# Nanobody variants against sodium channel subunit beta-4

The target was sodium channel subunit beta-4, an auxiliary subunit of voltage-gated sodium channels.

Target sequence: SNAEVSVGKATDIYAVNGTEILLPCTFSSAFGFEDLHFRWTYNSSDAFKILIEGTVKNEKSDPKVTLKDDDRITLVGSTKEKMNNISIVLRDLEFSDTGKYTCHVKNPKENNLQHHATIFLQVVDRLEE

Starting nanobody: QVQLQESGGGLVQPGGSLRLSCAASGFTLSDWNMYWVRQAPEKGLEWVSTILDDDWSTYYKDSVKGRFTVSRDNAKNTLYLQMNSLKPEDAAQYYCAKPRNGADDHVFTLNGPFYRGQGTQVTVSS

The two are predicted to dock like this:
């Protein structure tokens, strides 16, 4: 595959109810990309949601959001960061936000081949030792 | 009126396969995101799989990824779930689900409004 998606070491994240959390995601492509599509999804035992999606025109452009239905979510991607950042921040966390968050990309230069990486978020009332 | 009818369940041994069908009437199936959900005895419903009405294709809960494949046949207005390498934990009543309106078609929750049929029973035992 020419493209990779990474959450780094953030495969399991704990966060306190009522706070906010960064869900990291970057992508790269050995041969570049043009009009790359990205999407964040959420699932748990009782839900599936598309959280945010958008496009990245090229490596010199900031990501653009084309769909977002949850005001608590902000895309924090920028050209100021290395590795083509499409991370999100989720604010005002609720216990029901516990679940799996998956960052997806679809690369037209790879015939729309899809790549993804997943974070498990557990929202708790306090961090434990 | 929206109707969904699931079929294709049965008894299989661990490692076996089944193909579930969901015949839809009262709407054009290809216009909607569709979902498979299941309920084991004395447990709540759980989400199993999503097939979207766009070109991003399909999504699965982790425990079935690689074993289950959701698909649809638009000419027959029918949704399918191919289940391979079945495990005892997959035993459940399976339902297909349609959102009640288009405003909610990218958000699916089991406590929200959706249509489903009567379900089809999958039993896995040795």
């Amino acid at each position: 595959s020419n493209a990779e998606v990474s959450v780094g070491k953030a495969t399991d994240i704990y966060a306190v109810n009522g706070t906010e959390i960064l869900l990291p995601c970057t992508f790269s492509s050995a041969f570049g990309f043009e009009d790359l599509h990205f999407r964040w999804t959420y699932n748990s035992s009782d839900a599936f949601k598309i959280l945010i999606e958008g496009t990245v025109k090229n490596e010199k452009s900031d990501p653009k959001v084309t769909l977002k239905d949850d005001d608590r979510i902000t895309l924090v991607g920028s050209t100021k960061e290395k590795m083509n950042n499409i991370s999100i921040v989720l604010r005002d966390l609720e216990f029901s936000d516990t679940g799996k968050y998956t960052c997806h990309v679809k690369n037209p230069k790879e015939n729309n081949l899809q790549h993804h990486a997943t974070i498990f978020l557990q929202v708790v009332d306090r961090l434990e030792e | 009126q929206v109707q969904l009818q699931e079929s294709g369940g049965g008894l299989v041994q661990p490692g076996g396969s089944l193909r579930l069908s969901c015949a839809a009437s009262g709407f054009t199936l290809s216009d909607w995101n569709m979902y498979w959900v299941r309920q084991a005895p004395e447990k709540g419903l759980e989400w199993v799989s999503t097939i979207l009405d766009d070109d991003w294709s399909t999504y699965y809960k982790d425990s079935v990824k690689g074993r289950f494949t959701v698909s649809r046949d638009n000419a027959k207005n029918t949704l399918y779930l191919q289940m391979n390498s079945l495990k005892p934990e997959d035993a459940a009543q399976y339902y297909c689900a349609k959102p009640r309106n288009g405003a909610d078609d990218h958000v699916f929750t089991l406590n929200g409004p959706f249509y489903r049929g009567q379900g089809t029973q999958v039993t896995v035992s040795s």

All structures and binding effects were computed rather than measured. Numbering ran sequentially along each chain, and every mutation was in the binder.

In the starting design, the first lead, CDR3 made backbone hydrogen bonds with target Asp46, Phe48 and Ile50. CDR2 covered the strands bearing target Arg39, Phe48 and His104, while framework Trp47 and Asp62 reached target Phe48 and Lys100, respectively.

## Candidate 1

Aspartate 55 to threonine was paired with tyrosine 59 to alanine. Asp55 had formed a salt bridge with target Lys106, while Tyr59 hydrogen-bonded to target Arg39 and touched Thr41, Phe48 and His104. In this binder, the pair sharply reduced predicted binding. No reliable pose emerged, perhaps because a charge and an aromatic ring disappeared together.

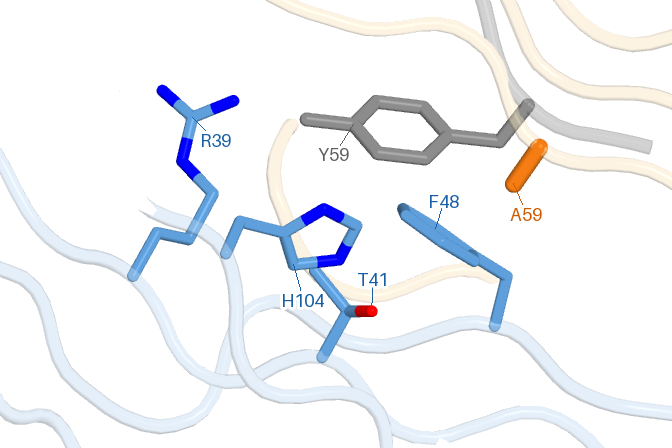
Tyrosine 59 (gray) to alanine (orange), with target Arg39, Thr41, Phe48 and His104 (blue). The close-ups each come from a single predicted structure, whose polar contacts are dashed; the text goes by what most predictions agree on, which may be fewer bonds.

## Candidate 2

Threonine 50 to methionine accompanied histidine 106 to asparagine. Thr50 had touched target Phe48, and His106 had contacted target Ile50 and Asp69. With these mutations, the binder likely ranked far below the current lead. Its placement was uncertain, leaving the cause unresolved.

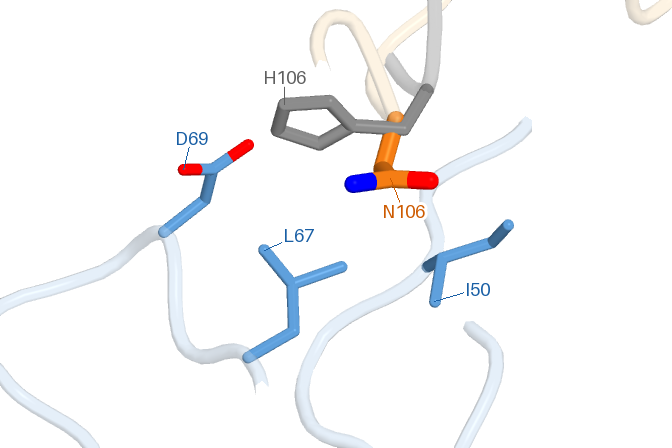
Histidine 106 to asparagine, with target Ile50, Leu67 and Asp69.

## Candidate 3

Tryptophan 56 to glutamate came with threonine 109 to isoleucine. Trp56 had lain across target His37, Phe38, Arg39, His104, Lys106 and Gln114, and Thr109 against target Ala47. Predicted binding trailed far behind that of the current lead. No dependable complex showed which mutation was responsible.

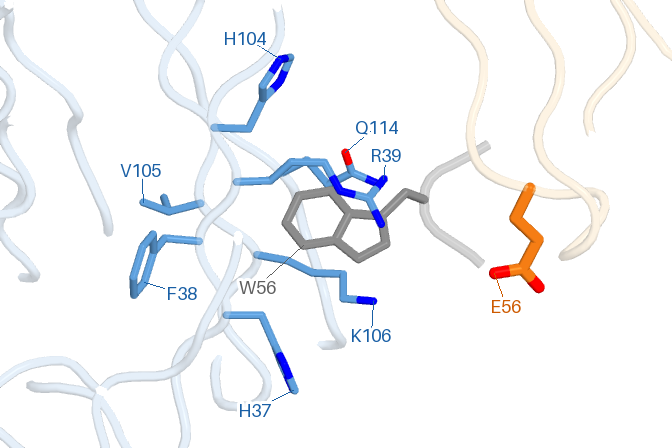
Overlay of tryptophan 56 to glutamate, with target Arg39, His104 and Lys106.

## Candidate 4

Tryptophan 56 to leucine, alone, replaced the ring covering that same target patch. Against the current lead, the variant was predicted to bind far more weakly. It found no convincing pose, suggesting that a branched hydrocarbon suited this largely polar patch poorly.

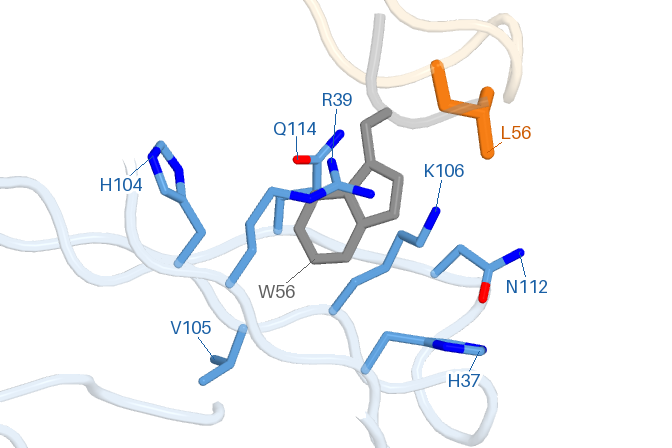
Tryptophan 56 to leucine, with target Arg39, His104 and Lys106.

## Candidate 5

Tryptophan 56 to tyrosine shrank the ring beside target Arg39, while phenylalanine 108 to tyrosine altered a residue whose backbone bonded to target Phe48. Together they greatly reduced predicted binding. The pose was unresolved, and keeping both positions aromatic was apparently insufficient.

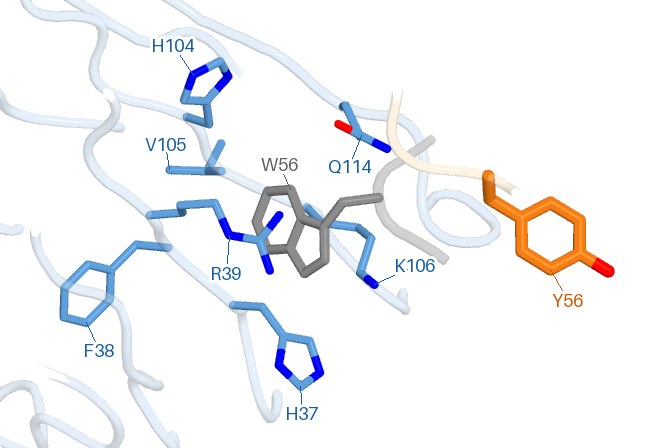
Overlay of tryptophan 56 to tyrosine, with target Arg39, His104 and Gln114.

## Candidate 6

Serine 57 to glycine joined phenylalanine 108 to valine. Ser57 had grazed target Gln114, and Phe108 had paired with the backbone of target Phe48. With both mutations, the binder likely ranked far below the current lead. It could not be placed reliably, possibly because either loop changed shape.

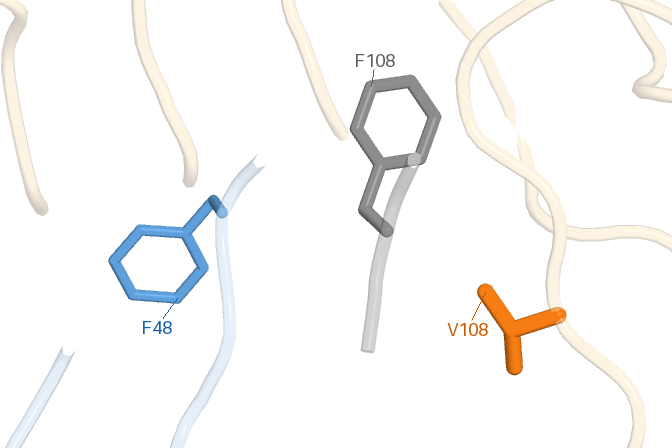
Overlay of phenylalanine 108 to valine, with target Phe48.

## Candidate 7

Histidine 106 to tryptophan enlarged a side chain that touched target Ile50 and hydrogen-bonded to Asp69. Modelled binding trailed that of the current lead. Trp106 kept its contacts with target Ile50 and reached Leu67 but lost Asp69, suggesting that extra hydrophobic surface could not replace the polar bond.

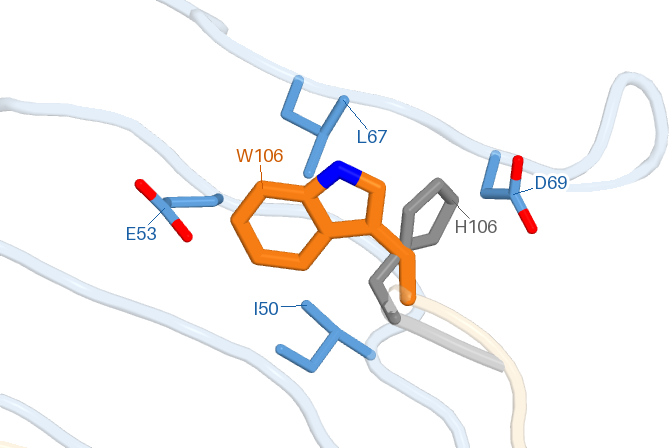
Histidine 106 to tryptophan, with target Ile50, Leu67 and Asp69.

## Candidate 8

Threonine 50 to leucine and histidine 106 to methionine replaced polar neighbours of target Phe48 and Asp69, respectively. Against the current lead, the variant was expected to bind much more weakly. No trustworthy pose emerged, though crowding or a lost hydrogen bond seemed plausible.

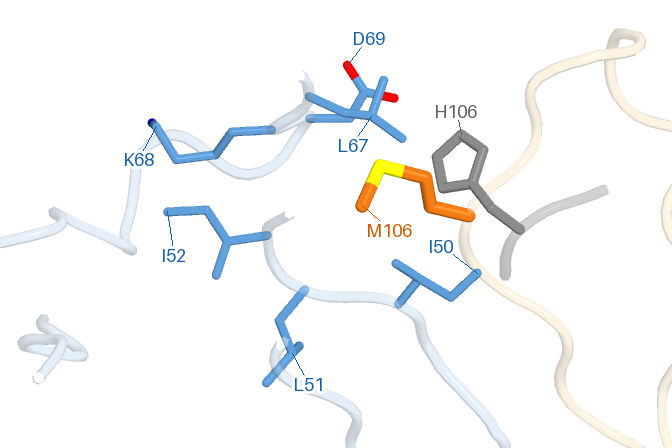
Histidine 106 to methionine, with target Ile50, Leu67 and Asp69.

## Candidate 9

Tryptophan 56 to glycine removed the ring over target Arg39 and His104, while glycine 102 to proline changed a CDR3 residue lacking stable target contacts. The pair boosted predicted binding and became the current lead.

Neither new residue persistently touched the target, but binder Asp55 gained a salt bridge and Ser57 a hydrogen bond to target Arg39. Binder Asp54 also approached the like-charged target Glu53. Glycine may have let CDR2 settle around the arginine, and proline may have stiffened CDR3, but their contributions were not separated.

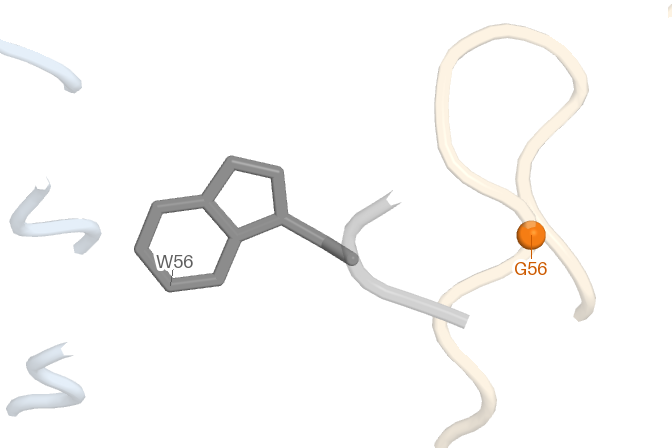
Overlay of tryptophan 56 to glycine, with no target residue close enough to draw.

## Candidate 10

Leucine 52 to histidine was combined with threonine 109 to isoleucine. Leu52 had rested against target Ile50, while Thr109 brushed target Asp46, Ala47 and Lys49. With these mutations, the binder likely ranked far below the current lead. The pose was uncertain, but a polar ring may have suited target Ile50 poorly.

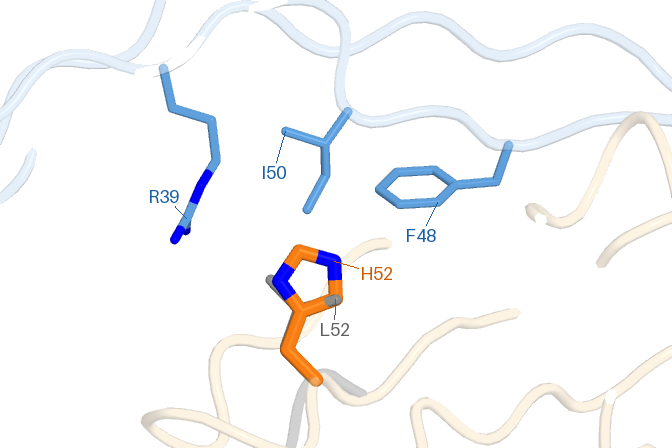
Overlay of leucine 52 to histidine, with target Arg39, Phe48 and Ile50.

## Candidate 11

Threonine 50 to phenylalanine and leucine 110 to tyrosine enlarged residues touching target Phe48 and Asp46, respectively. Predicted binding fell far short of the current lead's. No credible complex formed, perhaps because one or both rings lacked room.

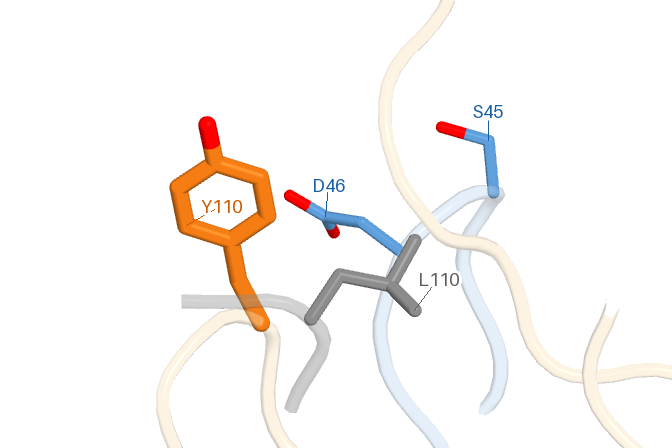
Leucine 110 to tyrosine, with target Ser45 and Asp46.

## Candidate 12

Aspartate 53 to lysine reversed a CDR2 charge that had no lasting target contact. Against the current lead, the variant was predicted to bind more tightly, and it was carried forward.

Lys53 also lacked a stable partner. Binder Val107 reached target Asp69, while binder Asp54 lost both its salt bridge to target Arg39 and its unfavorable proximity to Glu53. These contacts did not clearly explain the gain, though lysine may have eased repulsion within an acidic loop.

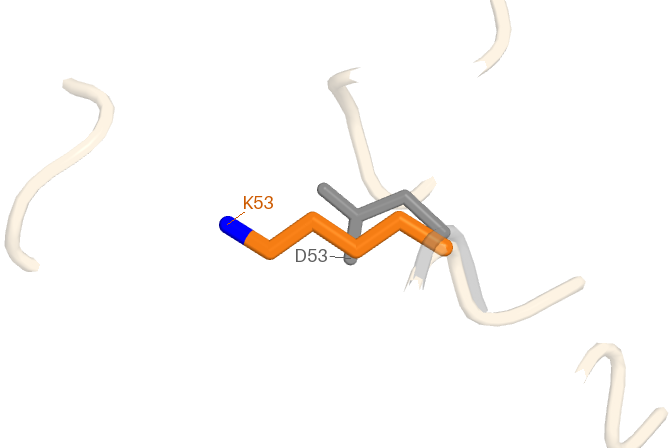
Aspartate 53 to lysine, with no target residue close enough to draw.

## Candidate 13

Threonine 50 to alanine trimmed a neighbour of target Phe48, and histidine 106 to aspartate replaced the hydrogen-bond partner of target Asp69. In this binder, the pair sharply reduced predicted binding. Ala50 still touched target Phe48, and Asp106 kept its backbone bond to target Ile50. However, its carboxylate now sat near target Asp69, making repulsion a likely contributor.

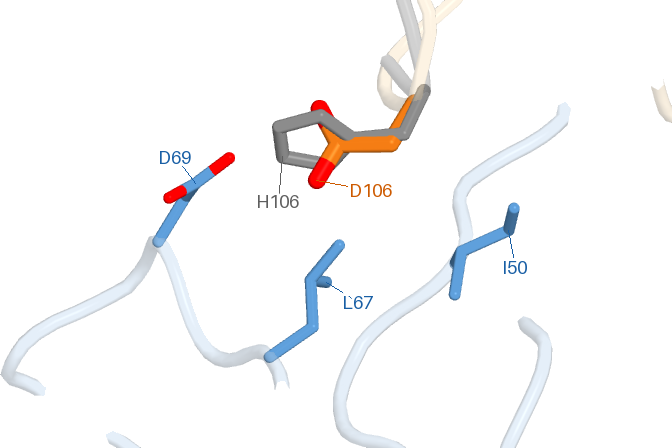
Histidine 106 to aspartate, with target Ile50, Leu67 and Asp69.

## Candidate 14

Valine 107 to aspartate charged a position touching target Lys49 and Asp69. With this mutation, the binder likely ranked alongside the current lead, which was retained. Asp107 formed a salt bridge with target Lys49 but lost Asp69. The cost of stripping water from the charges may have offset their attraction.

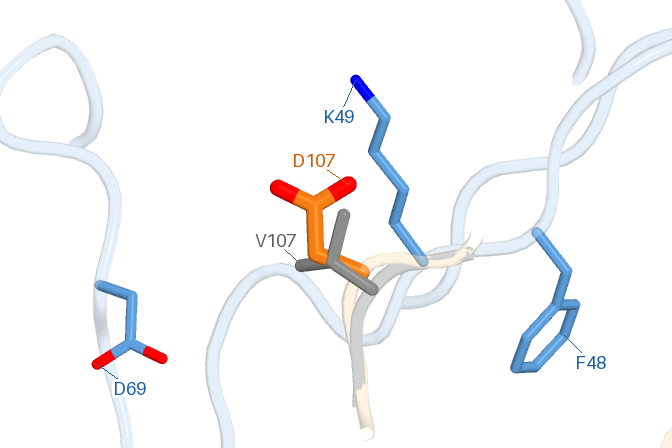
Valine 107 to aspartate, with target Phe48, Lys49 and Asp69.

## Candidate 15

Threonine 109 to histidine accompanied leucine 110 to valine. Thr109 had skimmed target Asp46, Ala47 and Lys49, while Leu110 lay against Asp46 and bonded to its backbone. Predicted binding surpassed that of the current lead, and both mutations were kept.

His109 hydrogen-bonded to target Asp46 and touched Ala47, while Val110 preserved the backbone bond. Binder Leu52 also reached target Arg39, and binder Asp55 bridged to target Lys106. The pair probably fitted this target loop more closely, though neither mutation was tested alone.

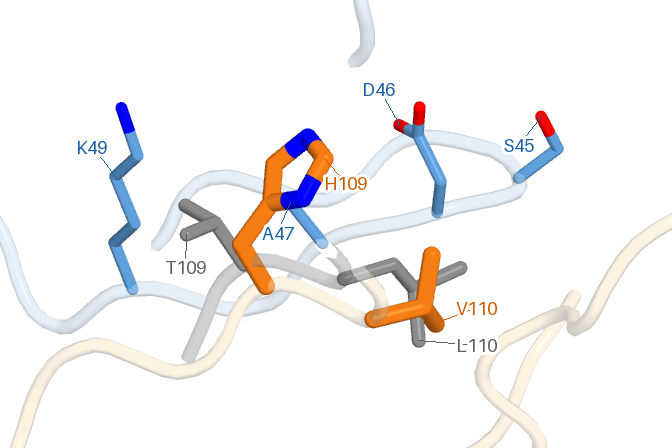
Threonine 109 to histidine and leucine 110 to valine, with target Asp46 and Ala47.

## Candidate 16

Tyrosine 59 to valine came with phenylalanine 108 to methionine. Tyr59 had contacted target Arg39, Thr41, Phe48 and His104, and Phe108 the backbone of target Phe48. Against the current lead, the variant was predicted to bind more weakly. Met108 kept the backbone bond, but Val59 touched only target Phe48, and binder Ser57 and His109 lost hydrogen bonds. The missing tyrosine plausibly contributed.

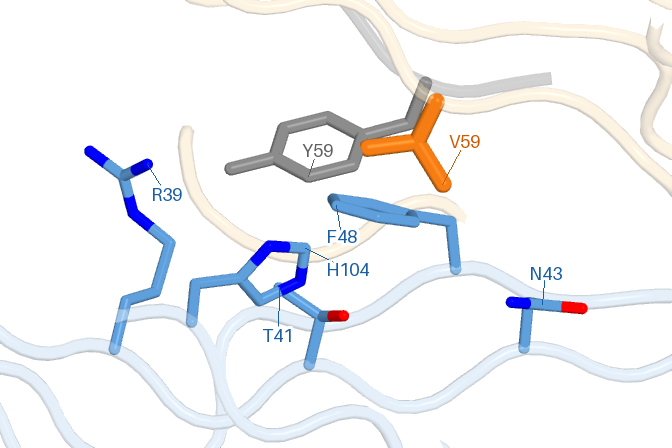
Tyrosine 59 to valine, with target Arg39, Thr41, Phe48 and His104.

## Candidate 17

Histidine 109 to serine removed the ring contacting target Asp46 and Ala47. It left predicted binding essentially unaltered, and the current lead stayed. Ser109 only grazed those residues, but binder Asn111 gained a hydrogen bond to target Asp46, possibly compensating.

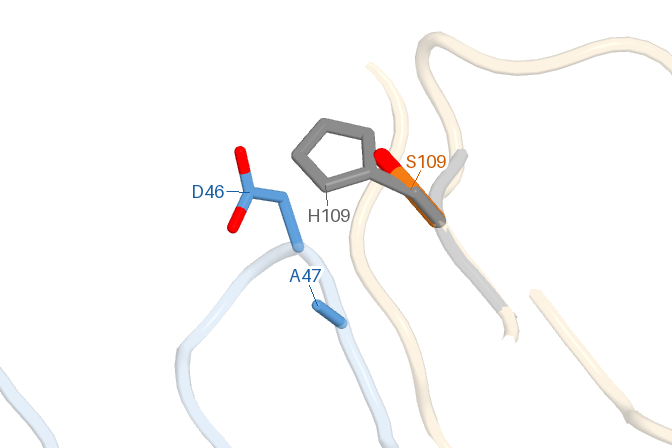
Histidine 109 to serine, with target Asp46 and Ala47.

## Candidate 18

Threonine 50 to leucine and histidine 109 to arginine changed the contacts at target Phe48 and at Asp46 and Ala47, respectively. With both, the binder likely ranked far below the current lead. Leu50 touched target Phe48, but binder Tyr35 no longer did, and Arg109 sat near positive target Lys49. Crowding, repulsion or both may have been responsible.

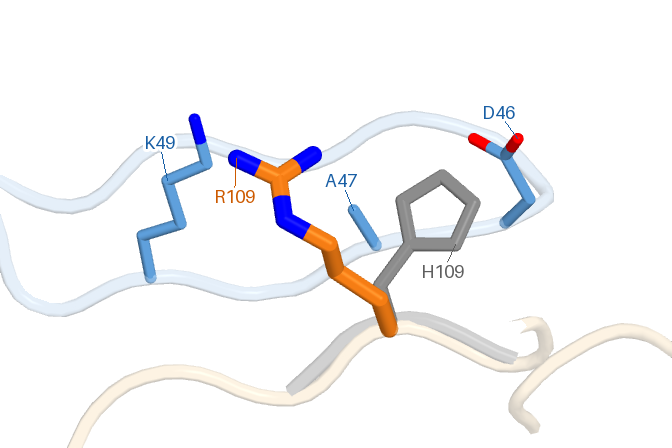
Histidine 109 to arginine, with target Asp46, Ala47 and Lys49.

## The final design and the target's preferences

Candidate 15 was the best overall, predicted to bind far better than the start. It carried aspartate 53 to lysine, tryptophan 56 to glycine, glycine 102 to proline, threonine 109 to histidine and leucine 110 to valine.

Final sequence: QVQLQESGGGLVQPGGSLRLSCAASGFTLSDWNMYWVRQAPEKGLEWVSTILKDDGSTYYKDSVKGRFTVSRDNAKNTLYLQMNSLKPEDAAQYYCAKPRNPADDHVFHVNGPFYRGQGTQVTVSS

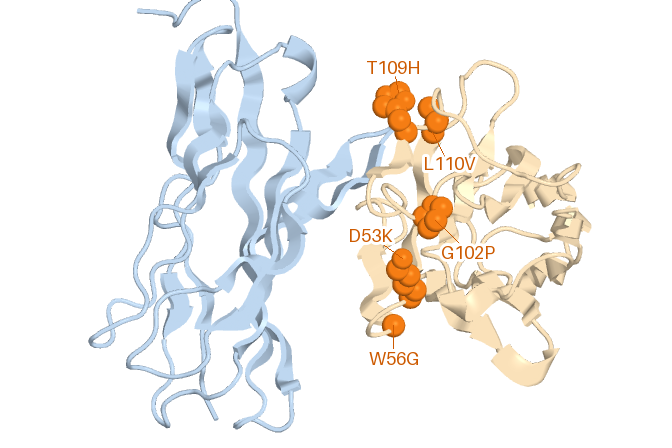
The final complex, with the target pale blue, the binder pale orange and mutated side chains as orange spheres.

The predictions favored a CDR3 whose backbone at positions 106, 108 and 110 paired with target Ile50, Phe48 and Asp46. Histidine suited binder position 106, offering both a ring for packing and a hydrogen bond to target Asp69. Position 107 tolerated valine or aspartate, and 109 histidine or serine, alongside Phe108 and Val110.

Around target Phe48, they favored compact binder Thr50 among aromatic Tyr35, Trp47 and Tyr59, with hydrophobic Leu52 against target Ile50. Target Arg39 was best met by binder Asp55, Ser57 and Tyr59, a carboxylate and hydroxyls in a loop carrying Lys53 and Gly56. Binder Asp62 complemented target Lys100.

The predictions argued against leucine at binder position 56 and tryptophan at 106. On the less direct evidence of paired mutations, they also disfavored bulk at 50, losing Tyr59 or Phe108, and placing like charges at 106 and 109 beside target Asp69 and Lys49.